# Fitting a nanobody to the helices of a YlbF family regulator

How can a nanobody grip a helical surface where oily side chains lie among charged ones? It has to cover the nonpolar patches without stripping water from charges that it leaves unpaired. Our target, a YlbF family regulator from Verrucomicrobiaceae, poses this problem.

Target sequence: MTLLAEKSPVLEKTRELCAAIAGDARFVQLQKDVERFLEDDSARLMYQTVHERGEELHQKQHAGIKLAPSEIKEFESARDELLRNDVASAFLDAQGELEALQRTIAKYITTTLEIGRVPTEAELSDEGGCCGGGCGCSH

Starting nanobody: QVQLQESGGGLVQAGGSLRLSCAASGSYFRYYTMGWYRQAPGKQRELVAVISGGSTNYADSVKGRFTISRDNAKNTVYLQMDSLRPEDTAVYYCNAKFSFPPSIDYWGQGTQVTVSS

The predicted pose of the binder on its target:
Amino acid sequence: MTLLAEKSPVLEKTRELCAAIAGDARFVQLQKDVERFLEDDSARLMYQTVHERGEELHQKQHAGIKLAPSEIKEFESARDELLRNDVASAFLDAQGELEALQRTIAKYITTTLEIGRVPTEAELSDEGGCCGGGCGCSH
Amino acid sequence: QVQLQESGGGLVQAGGSLRLSCAASGSYFRYYTMGWYRQAPGKQRELVAVISGGSTNYADSVKGRFTISRDNAKNTVYLQMDSLRPEDTAVYYCNAKFSFPPSIDYWGQGTQVTVSS
């Protein structure tokens, strides 16, 4: 029997995890925020503009080309306009929360494979070194 | 315009600790992925740690010794460096980039960390 056998406990629990995500009311709301953005032509165009300009400037930086102050200022103006748009801001917040969920699940899996046991929340926190050291991580 | 200013570098003996700070100017700090990079003489700049929202990631060489954190109210990112080794000697740079969509990198001027044997 393998870890990925058709009736393996690992795959059954994985399907249960996906069902919990799909049924979560917060997840459903985040999907609605994404759908609203995809249907908003103005918000989508603002996002595309920032993405395209940002990618171009990023490639110049990677190539060692110094960016002109005017290029940076124009990009930052487009970014600020995007962030002031409520539909775009809600989409960006939803995207961040969905990515954080995905990264957290992946970290549980990766850490379990590394240490051979279920990690504690402290072992997964973004301040895990502090909590793992027994210091005062509390507020 | 995002401006980044590092502080907290210095000379420390092996096994010691330092805490680096990076103050960011500008609005919308919560939408940025923040990171620490380092560059030793004659070597390429390398990632040390990155924090995006609540997620952190570390270079293998510093896992368990370094901790990245952020304080969004103060627009500041930190690097706690424990159990320092001479190999950690480098200029440490703060980095910021817009998380979504990805964009240009903003860099600080760097702070020197020197670990004596």

All structures and effects on binding here are computed estimates, untested by experiment. Residues are numbered sequentially along each chain, without an antibody numbering scheme. Every mutation is in the binder, and each variant is compared with the baseline, the best design so far.

## 1. Asp105 to Gln

Asp105, in the CDR3 loop, hydrogen bonds through its backbone to target Gln61. Does Gln push predicted affinity up or down?

Result: Down. The model finds no reliable pose. A backbone bond alone does not explain this, though Asp may help shape the loop.

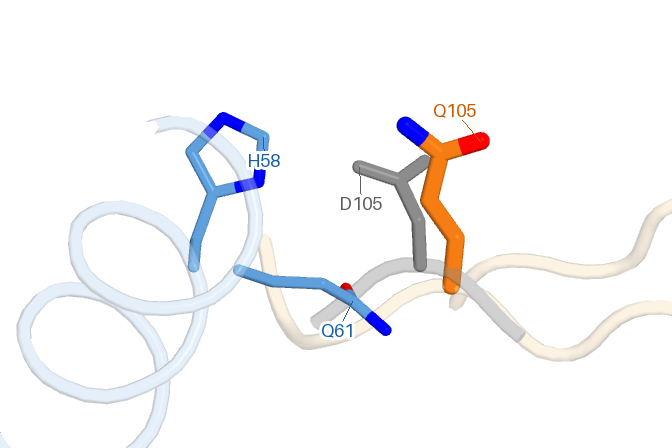
Asp105 to Gln near target His58 and Gln61, with the old side chain gray, the new one orange and target residues blue. Only one of the repeated predictions is pictured each time, with dashes for its possible hydrogen bonds; some don't hold up in repeat predictions, and the text doesn't count them.

## 2. Arg30 to Lys

Arg30, in CDR1, forms a salt bridge with target Asp93. Is the Lys variant predicted to bind better?

Result: No, comparably, so Arg stays. Lys keeps the bridge, suggesting that either positive side chain serves.

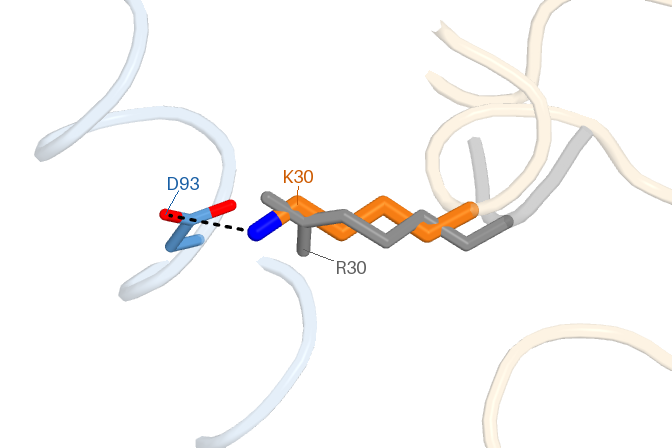
Arg30 to Lys beside target Asp93.

## 3. Ser103 to Gln

Ser103, in CDR3, rests against target Phe75. How does the Gln variant compare in modeled binding?

Result: It binds far more weakly. No convincing pose emerges, perhaps because the longer side chain lacks room.

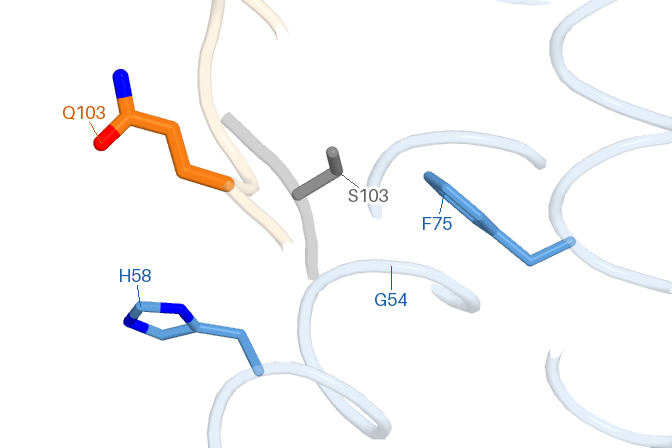
Ser103 to Gln near target Gly54, His58 and Phe75.

## 4. Gly54 to Ala

The binder's Gly54, in CDR2, only grazes target Asp126. Which way does Ala move predicted affinity?

Result: Neither way, it seems, and Gly stays. Ala makes no lasting contact, so its methyl group probably contributes little.

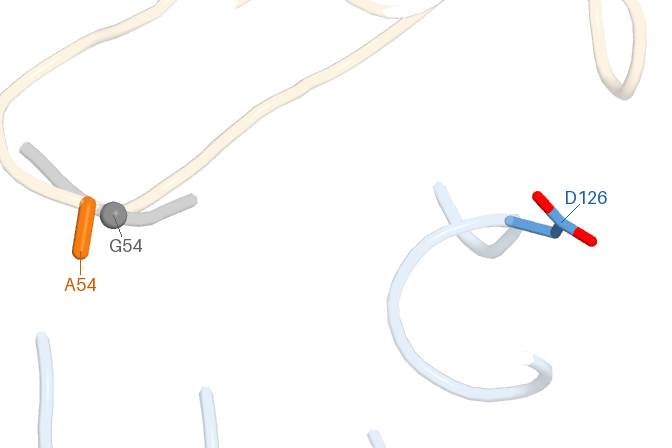
Binder Gly54 to Ala near target Asp126.

## 5. Pro101 to Leu

Pro101, in CDR3, lies against target Tyr47, Val50 and His51. Should we expect a better binder with Leu?

Result: Yes, predicted better, and Leu101 enters the baseline. It keeps the same partners while the pose shifts. Binder Pro102 gains target His51 and Glu55, binder Phe100 trades target Glu99 for Leu92, and binder Phe98 leaves target Val50. Leu may fill this largely nonpolar patch better, or free the loop to settle.

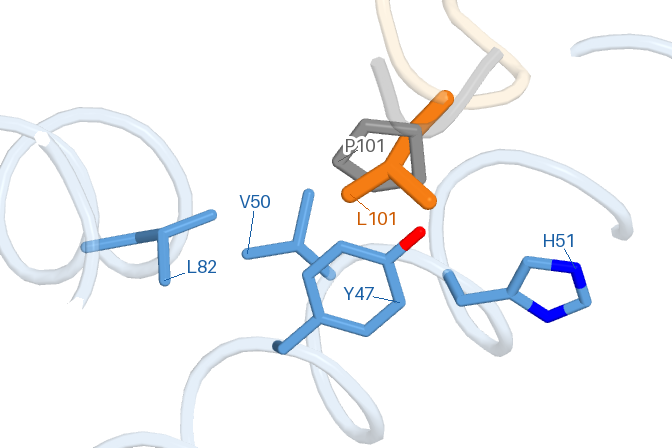
Pro101 to Leu among target Tyr47, Val50, His51 and Leu82.

## 6. Phe98 to Glu

Phe98, in CDR3, leans on target Arg79 and Leu83. How does modeled binding change with Glu?

Result: It weakens, so Phe stays. Glu forms a salt bridge with Arg79 but gives up Leu83. The pose shifts, binder Phe100 slips from target Leu92 to Gly96, and binder Tyr106 loses a hydrogen bond to Arg79. In this setting, the bridge apparently fails to repay those losses.

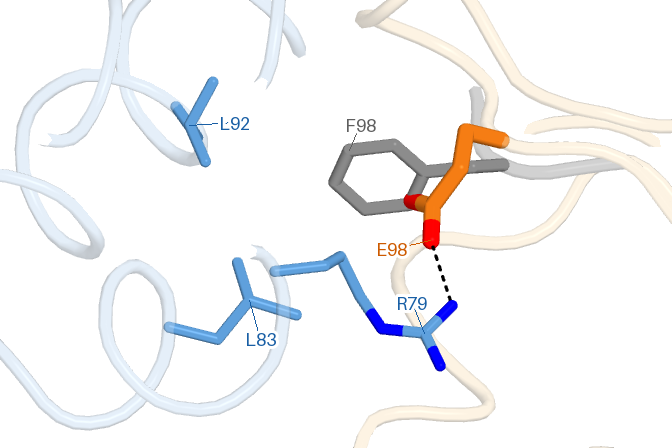
Phe98 to Glu near target Arg79, Leu83 and Leu92.

## 7. Lys97 to Phe

Lys97, at the start of CDR3, brushes target His58. Does Phe raise or lower predicted affinity?

Result: It makes little difference, and Lys stays. The ring meets His139 at the end of the target's tail, which is probably too mobile to offer much grip.

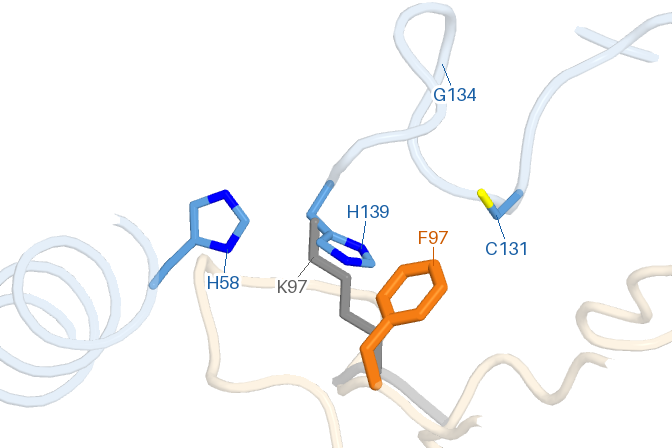
Lys97 to Phe with target His58, Cys131, Gly134 and His139.

## 8. Ser55 to Asp and Phe100 to His

Ser55, in CDR2, touches target Arg103, while Phe100, in CDR3, contacts target Leu92. Is the variant with Asp55 and His100 predicted to bind better?

Result: Yes, and both mutations carry forward. Asp55 forms a salt bridge with Arg103, and His100 sits against target Gly96. Binder Leu101 picks up Leu92, and binder Ser103 hydrogen bonds to target Arg79. The charge pair is a plausible benefit, but we cannot divide the credit between the mutations.

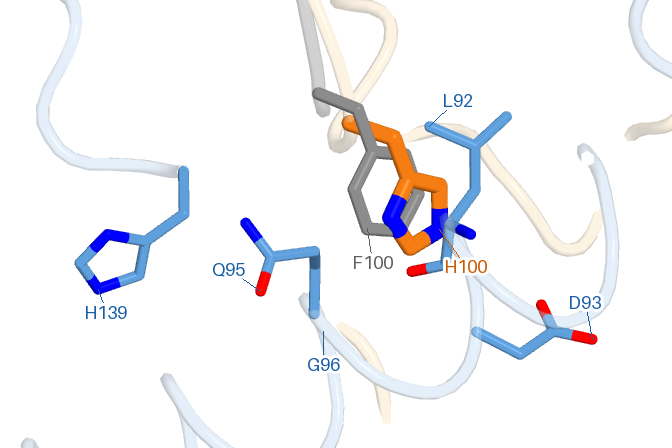
Phe100 to His near target Leu92, Asp93, Gln95 and Gly96.

## 9. Ser103 to Asp

Ser103 now contacts target Phe75 and hydrogen bonds to Arg79 and, through its backbone, to His58. How does Asp compare in modeled binding?

Result: It binds more weakly, so Ser stays. Asp keeps His58 and Phe75 and makes a salt bridge with Arg79, while binder Leu101 loses target Leu92. As with Gln, space may be limiting, and burying a charge beside an aromatic ring could add a cost.

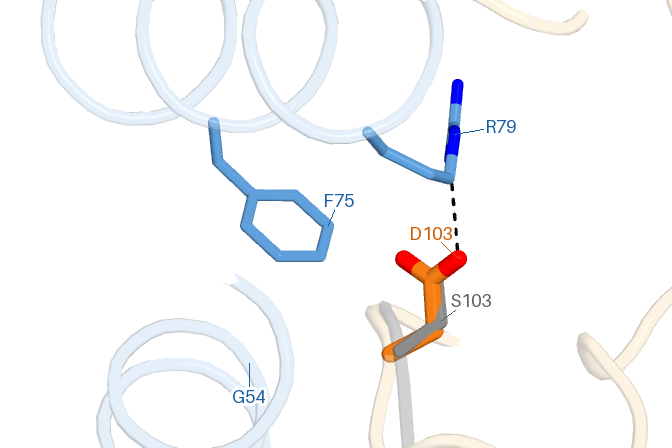
Ser103 to Asp near target Gly54, Phe75 and Arg79.

## 10. Phe98 to Glu

Phe98 still lies against target Arg79 and Leu83, in a baseline that now carries Asp55 and His100. Does Glu send predicted affinity up or down here?

Result: Up, by a large margin, and Glu98 joins the baseline. It again exchanges Leu83 for a salt bridge with Arg79. This time the pose shifts so that the backbones of binder Val2 and Ser27 hydrogen bond to target Glu76 and Arg79, respectively. Binder Tyr32 loses its hydrogen bond to Arg79, and binder Leu101 leaves target Leu92.

The same mutation has thus given opposite outcomes. Asp55, His100 or both presumably allow a pose in which the bridge pays off.

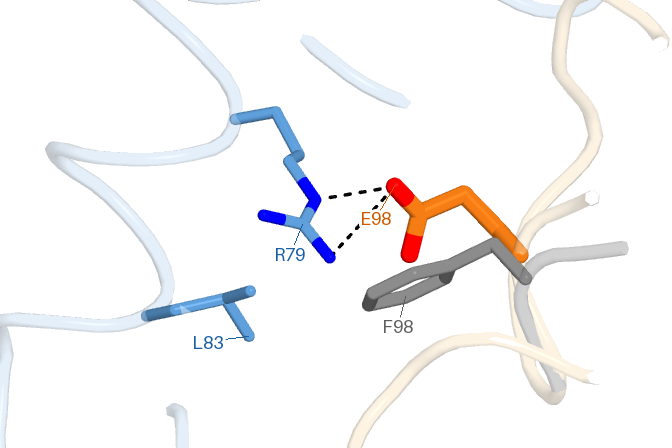
Phe98 to Glu beside target Arg79 and Leu83.

## 11. His100 to Tyr

His100 now rests on target Leu92. Is Tyr expected to make a better binder?

Result: No, a comparable one, so His stays. Tyr reaches both Leu92 and Gly96, while binder Leu101 and Ile104 add contacts with target Leu82 and Gln61, respectively. Either ring seems adequate, and extra contacts need not bring extra predicted affinity.

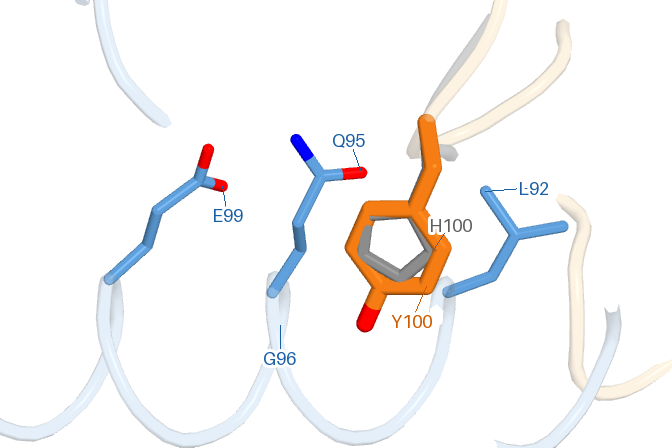
His100 to Tyr near target Leu92, Gln95, Gly96 and Glu99.

## 12. Ser27 to Lys and Glu98 to Ile

Target Arg79 holds both the backbone of Ser27, in CDR1, and the charged side chain of Glu98. What happens to modeled binding with Lys27 and Ile98?

Result: It becomes far weaker, and neither is kept. Lys27 finds no stable partner, and Ile98 touches target Phe75 and Arg79 without a salt bridge. Binder Val2 and Tyr28 also lose backbone bonds. Removing a negative charge and adding a positive one near Arg79 could both hurt, but their effects are not separated here.

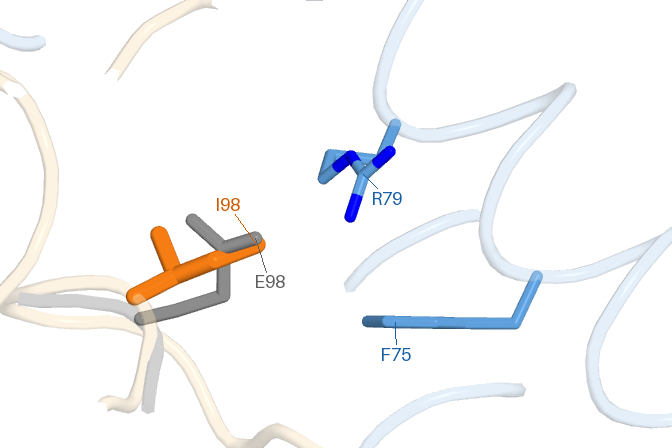
Glu98 to Ile beside target Phe75 and Arg79.

## 13. Tyr106 to Ile

Tyr106, in CDR3, lies against target Glu76 and hydrogen bonds to it. Does predicted affinity rise or fall with Ile?

Result: It falls sharply, and Tyr stays. Ile makes no sustained contact, the pose shifts, and binder Val2 and Ser27 lose their backbone bonds. Lacking both ring and hydroxyl, Ile probably cannot secure this edge of the interface.

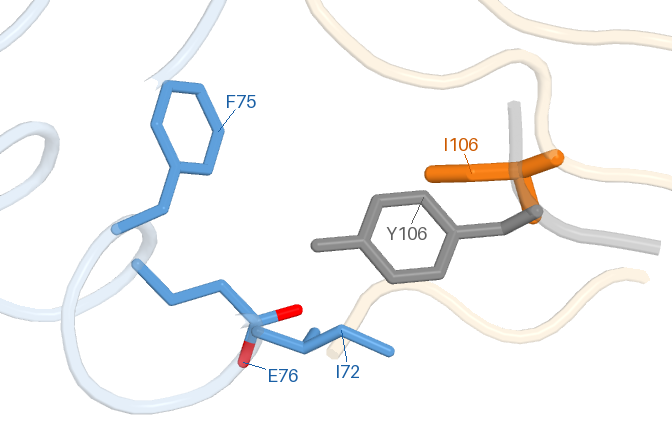
Tyr106 to Ile near target Ile72, Phe75 and Glu76.

## 14. Tyr28 to Asn

Tyr28, in CDR1, spans target Asp80, Leu83 and Arg84, and its backbone bonds to Arg79. Is the Asn variant the better binder in the model?

Result: No, far worse, so Tyr stays. Asn hydrogen bonds to Asp80 and still touches Leu83, but loses Arg79 and Arg84. Binder Ser27, Tyr31 and Tyr32 shed contacts too. The broad ring likely supports the whole loop in a way a small amide cannot.

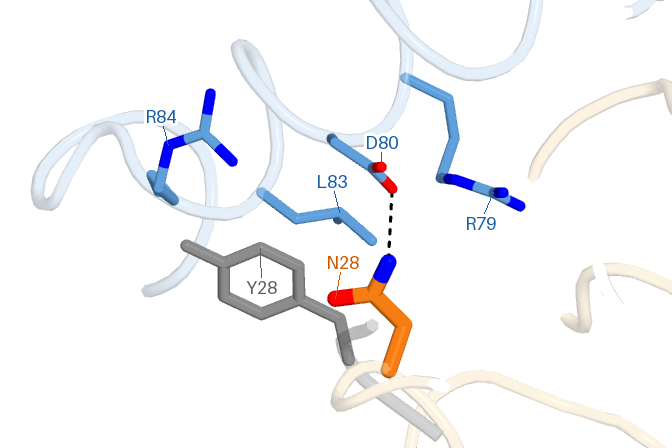
Tyr28 to Asn among target Arg79, Asp80, Leu83 and Arg84.

## 15. Ser27 to Pro

Ser27 uses its backbone to hydrogen bond to target Arg79. How does the Pro variant compare in predicted binding?

Result: It binds far more weakly, and Ser stays. Pro has no steady partner, the pose shifts, and binder Tyr28 and Tyr32 also leave Arg79. The Lys27 variant lost the same backbone bond, so this stretch may need a precise shape that Ser permits and the rigid Pro ring distorts.

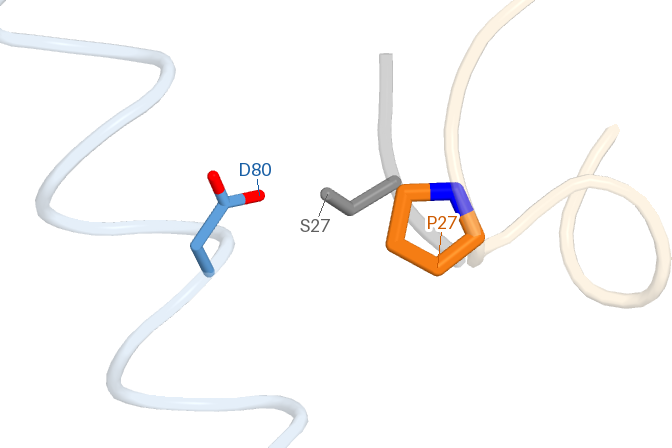
Ser27 to Pro near target Asp80.

## 16. Tyr58 to Phe and Pro102 to Val

Tyr58, in CDR2, has no regular target partner, while Pro102, in CDR3, nestles against target His51, Gly54 and Glu55. Do Phe58 and Val102 move predicted affinity up or down?

Result: Far down, and both are dropped. Phe58 reaches target Asp126, and Val102 trades Gly54 for His58. The pose shifts, breaking the backbone bonds from binder Ser27 and Tyr28 to target Arg79. Losing proline's rigidity may matter, but either mutation could be responsible.

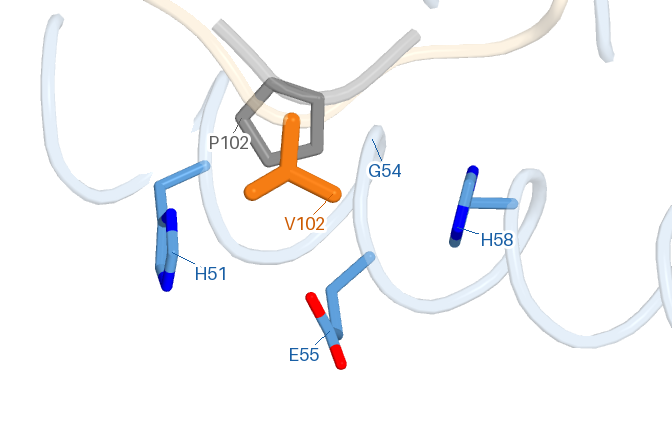
Pro102 to Val near target His51, Gly54, Glu55 and His58.

## 17. Tyr32 to His

Tyr32, in CDR1, presses against target Arg79. Is the His variant predicted to be better?

Result: No, worse, so Tyr stays. His keeps that contact and adds a hydrogen bond, but binder Tyr28 loses target Arg84 and binder Tyr106 no longer nestles against target Glu76. The larger ring may brace its surroundings better.

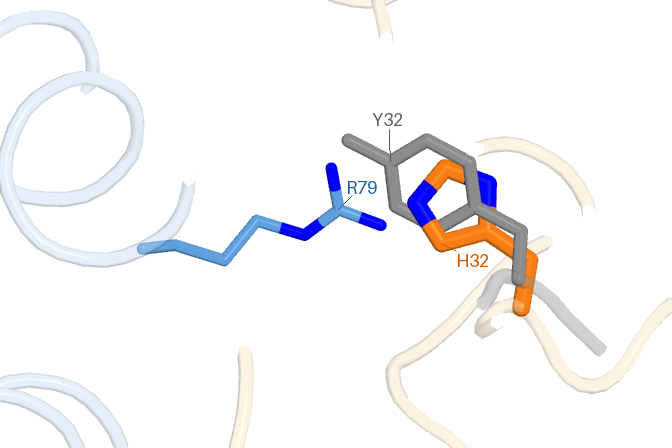
Tyr32 to His beside target Arg79.

## 18. Ser103 to Arg

Ser103 sits against target Phe75, with its backbone bonded to target His58. How does modeled binding respond to Arg?

Result: It becomes far weaker, and Ser stays. The model settles on no dependable pose. Gln, Asp and Arg all do worse despite their different charges, which points to size as the shared difficulty.

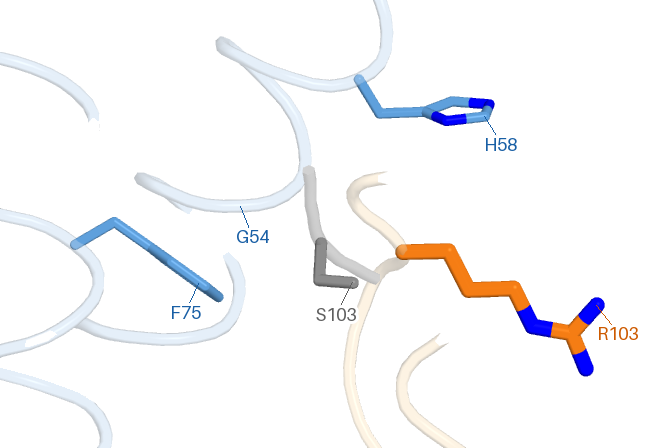
Ser103 to Arg near target Gly54, His58 and Phe75.

## What this target wants from a binder

The best design is variant 10, which combines Ser55 to Asp, Phe98 to Glu, Phe100 to His and Pro101 to Leu. It is predicted to bind far better than the start, with a confidently modeled interface.

Final nanobody: QVQLQESGGGLVQAGGSLRLSCAASGSYFRYYTMGWYRQAPGKQRELVAVISGGDTNYADSVKGRFTISRDNAKNTVYLQMDSLRPEDTAVYYCNAKESHLPSIDYWGQGTQVTVSS

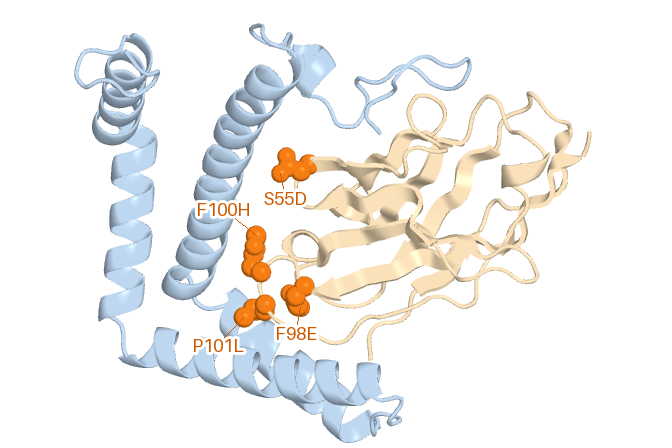
The final complex, with the target pale blue, the binder pale orange and side chains that differ from the start as orange spheres.

The predictions favor a binder organized around target Arg79, which meets binder Glu98, the ring of Tyr32 and the backbones of Ser27 and Tyr28. The acid at position 98 helps only in the background containing Asp55 and His100. Farther out, binder Asp55 pairs with target Arg103, and either Arg or Lys at binder position 30 suits target Asp93.

For packing, the models favor binder Leu101 on target Tyr47, Val50 and His51, Tyr28 across target Leu83, Tyr106 at target Glu76, and His or Tyr at position 100 by target Leu92. Binder Ile104 covers target Leu57, Leu67, Ile72 and Phe75, although no variant tests it. Binder Ser27, Ser103 and Asp105 are best retained, as is Pro102 on less direct evidence.

The predictions argue against enlarging binder position 103, shrinking the tyrosines at 28, 32 and 106, and accepting a new contact at the expense of the backbone hydrogen bonds to target Glu76 and Arg79.